The target is a protein-tyrosine-phosphatase from Puniceispirillum.

Target sequence: MSIDKPFWNRLDIASLDGADKTGNLGAVLLASCPGLRAHSTATDSDIKDDVERLAAAGADFVLSLIEADDRTRLGVTALDDMIAAVGLENASFPIRDHGVPPKEQTTELEQLLDGVEARIRNGKTIVIHCQAGLGRTGMIAGILLRRFGIDGETAIKTIRQIRLGSIETSAQEDFVKGWG

Starting minibinder: MSLRELALELFREYFGEDYSEEEVRELAEDLLERFEDANDIEELQEAFREWTKGMDELERYRAFNALFELLERAR

All structures and binding effects here are computed predictions, with no experimental measurements behind them.

Q: The binder's Phe35 rests against the target's Leu164, while its Glu57 touches Gln131, forms a salt bridge with Arg136 and lies near the like-charged Asp97. What do Phe35Tyr and Glu57Asp do together?

A: The design ranks far lower and is dropped. It cannot be placed reliably on the target, and this round alone cannot assign blame to either replacement.

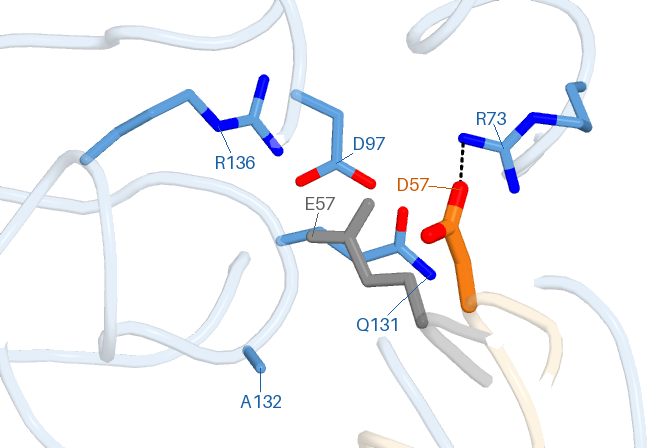
Glu57Asp near the target's Asp97, Gln131 and Arg136, with the old side chain gray, the new one orange and target residues blue. These views use one predicted model apiece and draw its polar contacts as dashes; the discussion ignores those that don't recur across predictions.

Q: What about Glu57Asp alone, shortening the binder's acid that pairs with the target's Arg136?

A: It is predicted to be harmless but no gain, so the parent sequence stays. Asp57 loses Arg136 and hydrogen bonds to the target's His98, as the binder's Arg60 gives up that bond. The salt bridge may be dispensable here.

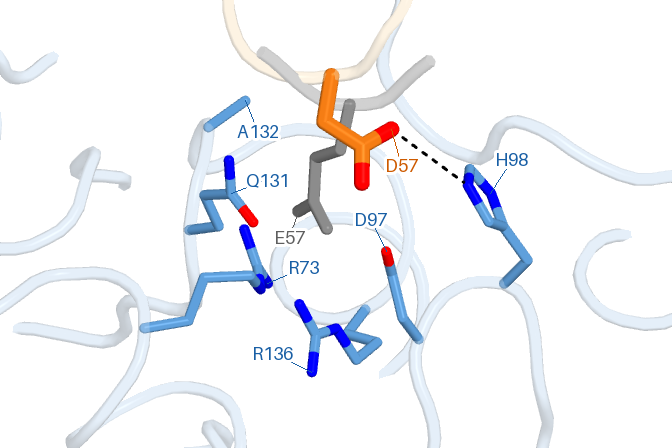
Glu57Asp with the target's Asp97, His98 and Arg136.

Q: The binder's Gln45 touches the target's Arg160 and hydrogen bonds to the backbone of Gly165 and Ser166; its Leu67 grazes Leu164. How do Gln45Ile and Leu67Phe fare?

A: They rank far lower and are discarded. No dependable binding arrangement emerges. Isoleucine's side chain cannot make those hydrogen bonds, which is one plausible cause, but the bulkier Phe67 could also matter.

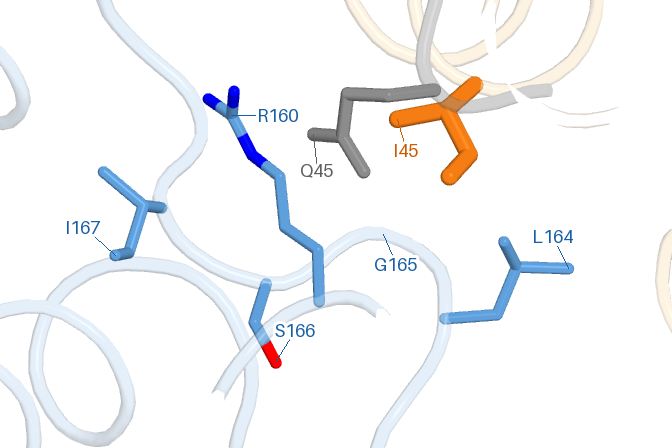
Gln45Ile beside the target's Arg160, Gly165 and Ser166.

Q: The binder's Arg60 hydrogen bonds to the target's His98 and forms a salt bridge with Glu168. What follows from Arg60Asn?

A: The replacement is predicted to be harmful, so Arg60 stays. The modelled placement becomes uncertain. Short, neutral asparagine probably lacks both the reach and the charge to engage Glu168.

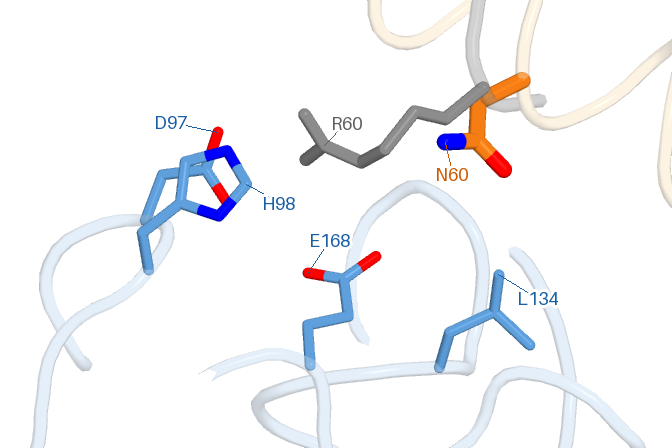
Arg60Asn near the target's Asp97, His98 and Glu168.

Q: The binder's Tyr61 lies against the target's Ser32, Leu36 and Ala132 and hydrogen bonds to the Leu36 backbone. What happens with Tyr61Arg?

A: This design ranks far lower and is set aside, with no trustworthy model of its complex. A flexible, charged chain is presumably a poor substitute for a flat ring among these uncharged residues.

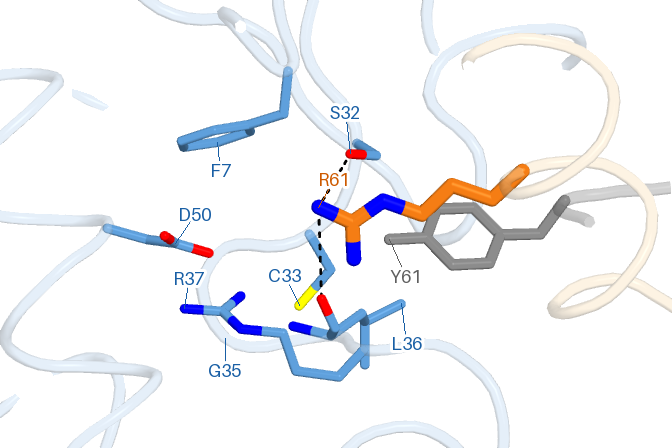
Tyr61Arg with the target's Ser32, Leu36 and Arg37.

Q: What does Phe35Tyr do by itself, at the binder ring that contacts the target's Leu164?

A: It is predicted to be harmful, and Phe35 remains. The binder's position is again unclear; perhaps the added hydroxyl fits poorly in nonpolar surroundings. Since Glu57Asp alone is tolerated, Tyr35 is the likelier culprit in the first round.

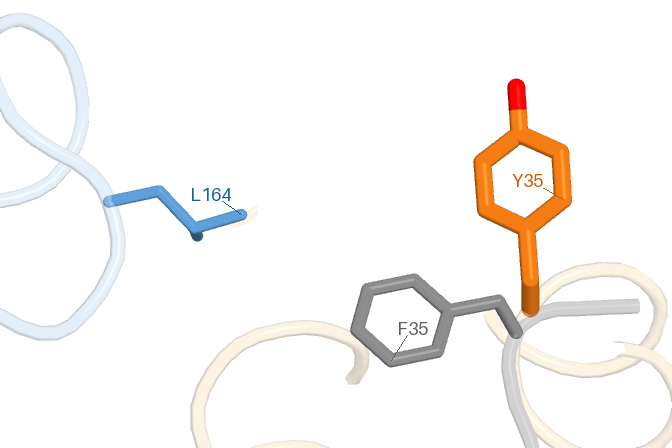
Phe35Tyr beside the target's Leu164.

Q: The binder's Arg62 hydrogen bonds to the backbone of the target's Ala38, and its Phe64 contacts Leu134 and Arg163. Where do Arg62Glu and Phe64Met leave the design?

A: It ranks about level, and the parent sequence is unchanged. Glu62 touches Ala38 and bonds to the His39 backbone, while Met64 keeps both of the ring's partners. Similar contacts from different side chains may explain the tie.

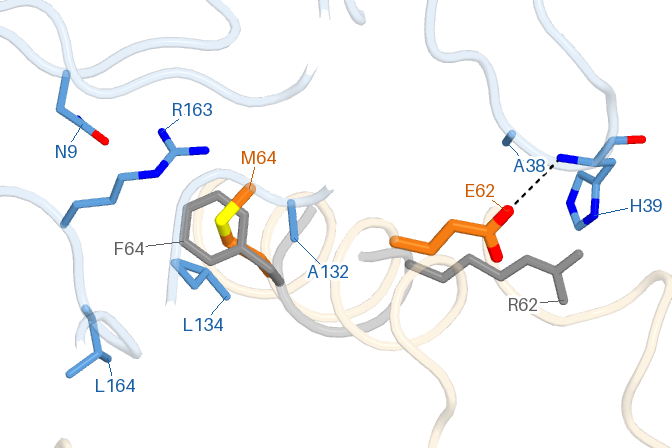
Arg62Glu and Phe64Met with the target's Ala38, His39, Leu134 and Arg163.

Q: The binder's Ile41 sits against the target's Lys157, Arg160 and Gln161, and its Leu67 only brushes Leu164. What comes of Ile41Gln with Leu67Val?

A: The pair is predicted to be helpful, and both enter the parent sequence. Gln41 retains only Gln161, and Val67 still brushes Leu164. Elsewhere, the binder's Gln45 gains contact with Leu164 and its Arg60 with Glu168, while several other contacts disappear. A polar residue may suit this polar stretch of target helix, but the contacts give no clear explanation, and neither replacement can take sole credit.

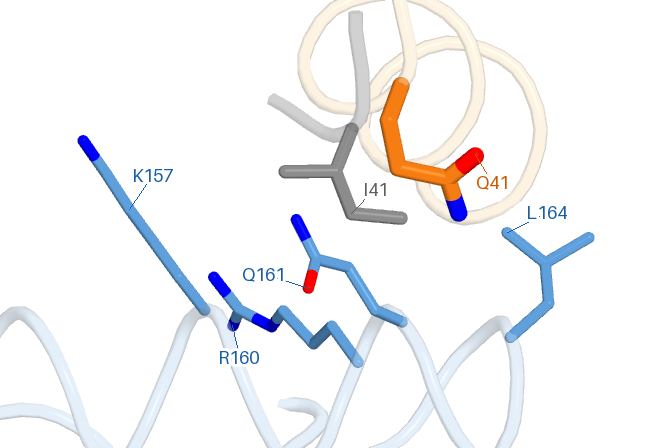
Ile41Gln near the target's Lys157, Arg160 and Gln161.

Q: Now the binder's Gln41 touches the target's Gln161, and its Glu57 contacts Asp97 and Gln131 while pairing with Arg136. What about Gln41Leu and Glu57Phe?

A: The result ranks far lower, and neither is kept. Leu41 touches Lys157, Arg160 and Gln161, as isoleucine did, while Phe57 retains only Gln131. Nonpolar groups may be unwelcome beside these charged target residues, though the two effects cannot be separated.

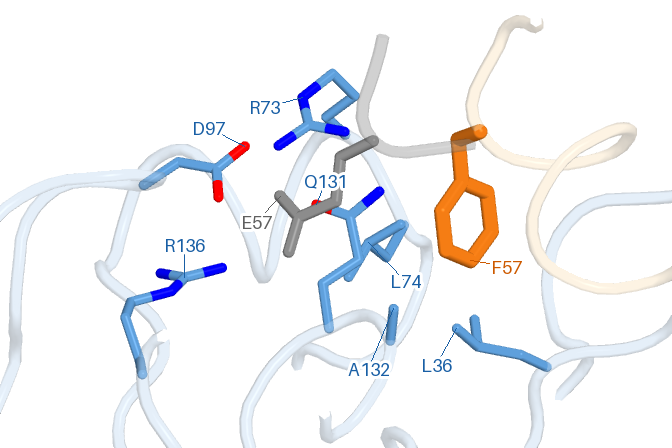
Glu57Phe among the target's Asp97, Gln131 and Arg136.

Q: In this parent sequence, Arg60 forms salt bridges with the target's Asp97 and Glu168 and hydrogen bonds to His98. What does Arg60Asn do here?

A: It is predicted to be very harmful and is rejected. Asn60 keeps just a faint contact with Glu168. Losing a positive charge between two acids probably accounts for the drop.

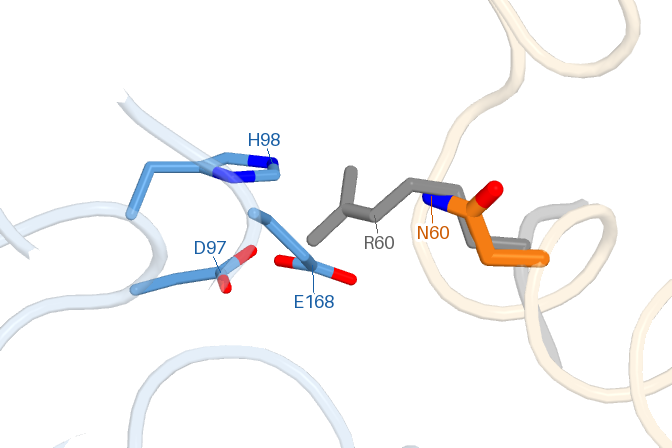
Arg60Asn with the target's Asp97, His98 and Glu168.

Q: The binder's Leu44 now only skims the target's Leu164. Does Leu44Lys matter?

A: The prediction is that it is harmless, without earning a place in the parent sequence. Lys44 skims Leu164 too, although the binder's Glu42 loses its salt bridge with Lys157. So marginal a contact apparently leaves room for different chemistry.

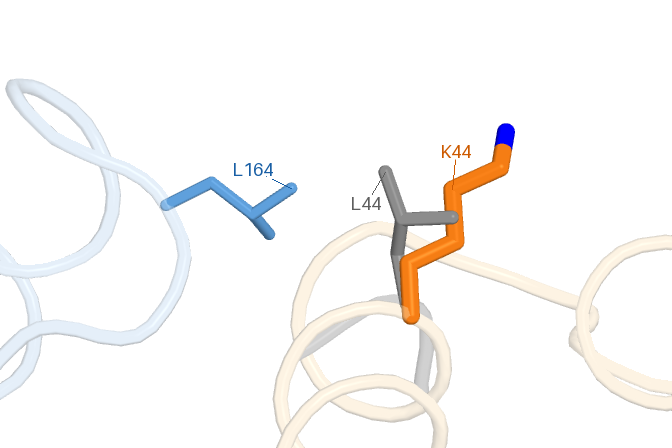
Leu44Lys beside the target's Leu164.

Q: The binder's Tyr14, in its first helix, leans on the target's Met1 and Ala38. How does Tyr14Lys turn out?

A: It ranks far lower, so tyrosine stays. The complex can no longer be modelled with confidence. The ring likely covers these nonpolar side chains in a way charged lysine cannot.

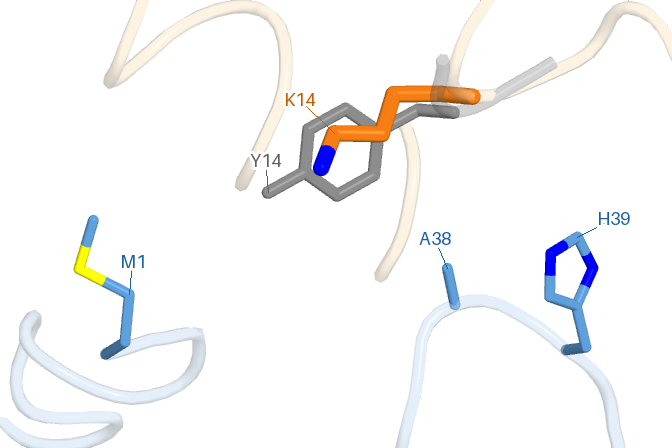
Tyr14Lys near the target's Met1, Ala38 and His39.

Q: What if Arg60Tyr puts a large ring where the binder's arginine engages the target's Asp97, His98 and Glu168?

A: The predicted effect is very harmful, and Arg60 is retained. No convincing placement is found. With both a small and a large neutral residue ranking lower, positive charge looks more important than bulk.

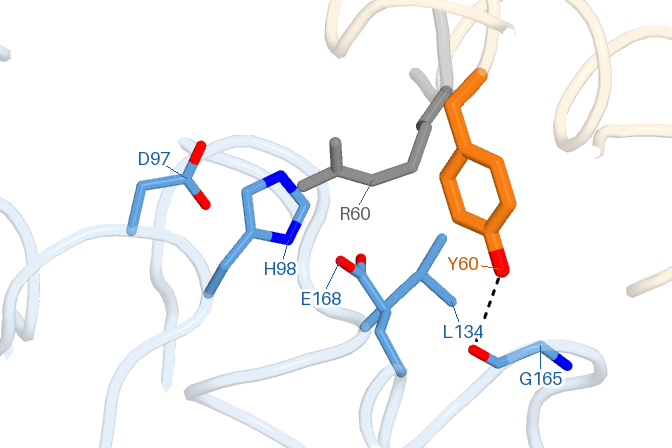
Arg60Tyr among the target's Asp97, His98 and Glu168.

Q: The binder's Glu72 now makes only a glancing contact with the target's Lys5. What is the effect of Glu72Ala?

A: The design ranks lower and goes no further. Ala72 has no persistent partner, and the binder's Glu69 meets Lys5 instead. The binder also loses contacts from Glu42 to Lys157 and from Gln45 to Leu164. Weaker attraction to Lys5 may contribute, but so light a contact explains little.

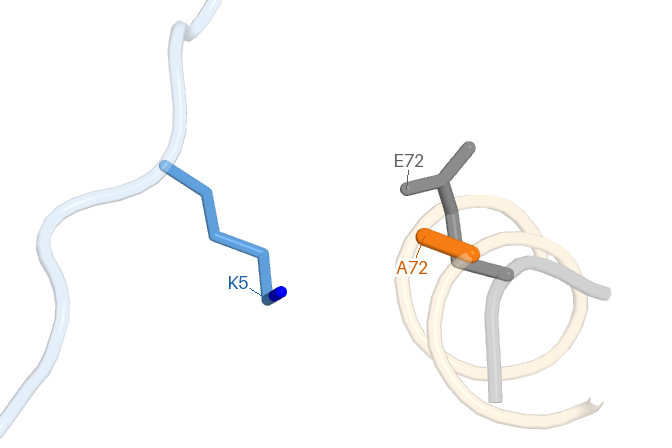
Glu72Ala beside the target's Lys5.

Q: The binder's Glu17 touches the target's His39, and its Phe48 lies over Leu164 and Gly165. How do Glu17Asp and Phe48Tyr compare with the parent sequence?

A: Together they are predicted to be harmful, and both are left behind. Asp17 hydrogen bonds to His39, and Tyr48 keeps the same partners, so the contacts do not explain the loss or show which replacement causes it.

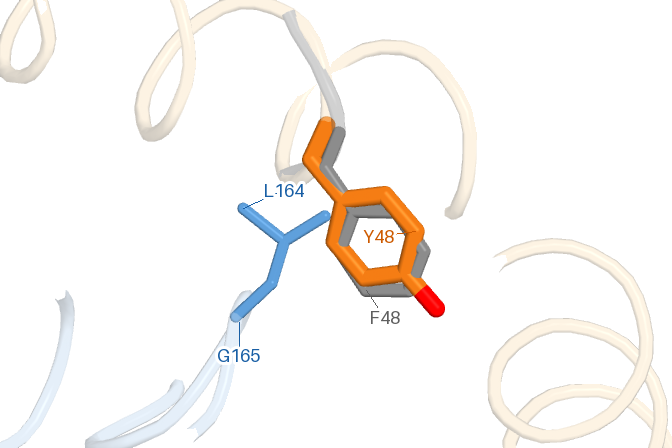
Phe48Tyr with the target's Leu164 and Gly165.

Q: The binder's Glu13 touches the target's Met1 and hydrogen bonds to its backbone, while its Glu57 pairs with Arg136 beside Asp97 and Gln131. What about Glu13Lys with Glu57Asp?

A: The ranking hardly moves, and the parent sequence stands. Lys13 loses Met1 but keeps a bond from its own backbone to the target's His39. Asp57 holds Arg136 this time, though it also nears the like-charged Glu168, and the binder's Arg60 loses its salt bridge to Asp97. Either acid seems acceptable at position 57.

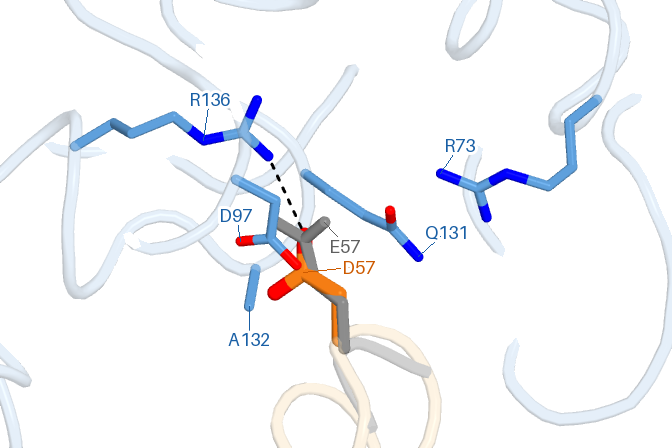
Glu57Asp near the target's Asp97, Gln131 and Arg136.

Q: The binder's Gln45 contacts the target's Arg160 and Leu164 and hydrogen bonds to the Gly165 backbone. What does Gln45Asp bring?

A: It ranks far higher and joins the parent sequence. Asp45 keeps all those contacts and adds a salt bridge with Arg160. The binder's Arg49 also comes against Arg160 and Gly165, and its Tyr61 reaches Ala38. Adding a complementary charge while preserving the backbone bond is the likely advantage; the isoleucine tried earlier offers neither.

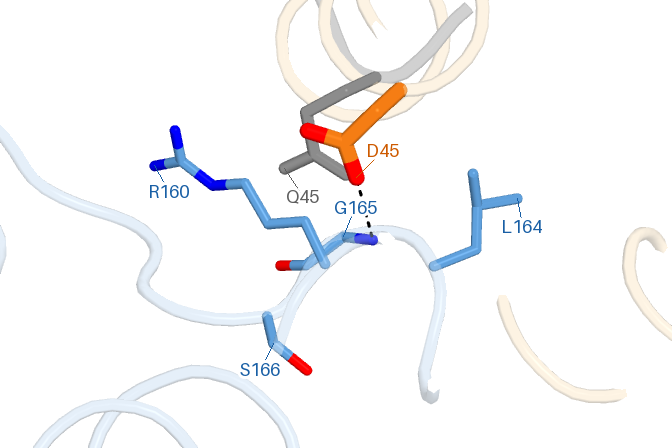
Gln45Asp with the target's Arg160, Leu164 and Gly165.

The best design overall carries Ile41Gln, Gln45Asp and Leu67Val. It ranks far higher than the start, and its interface is predicted with confidence.

Final sequence: MSLRELALELFREYFGEDYSEEEVRELAEDLLERFEDANDQEELDEAFREWTKGMDELERYRAFNAVFELLERAR

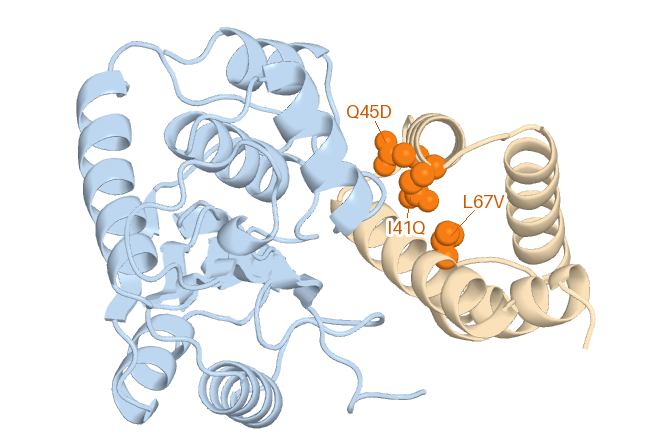
The final complex, with the target pale blue, the binder pale orange and side chains that differ from the start as orange spheres.

What, then, does this target want? The predictions favor two charged anchors on the binder: aspartate at 45, pairing with the target's Arg160 and bonding to the Gly165 backbone, and arginine at 60, engaging Asp97, His98 and Glu168. They also favor tyrosine at binder position 61 against the target's Ser32, Leu36 and Ala132, and at 14 against Ala38.

Around these, the binder's Phe48 and Phe64 cover the target's Leu134, Leu164 and Gly165 between them, and either acid serves at 57 near Arg136. Gln41 and Val67 are supported only as a pair. Binder position 44 tolerates lysine, and 13, 62 and 64 tolerate the combinations tried.

The predictions argue against neutral residues at binder position 60, trading either tyrosine for a positive charge, adding a hydroxyl to Phe35, and trimming Glu72 to alanine. Nonpolar replacements at 41, 45 and 57 also deserve caution, though each is seen only alongside another change.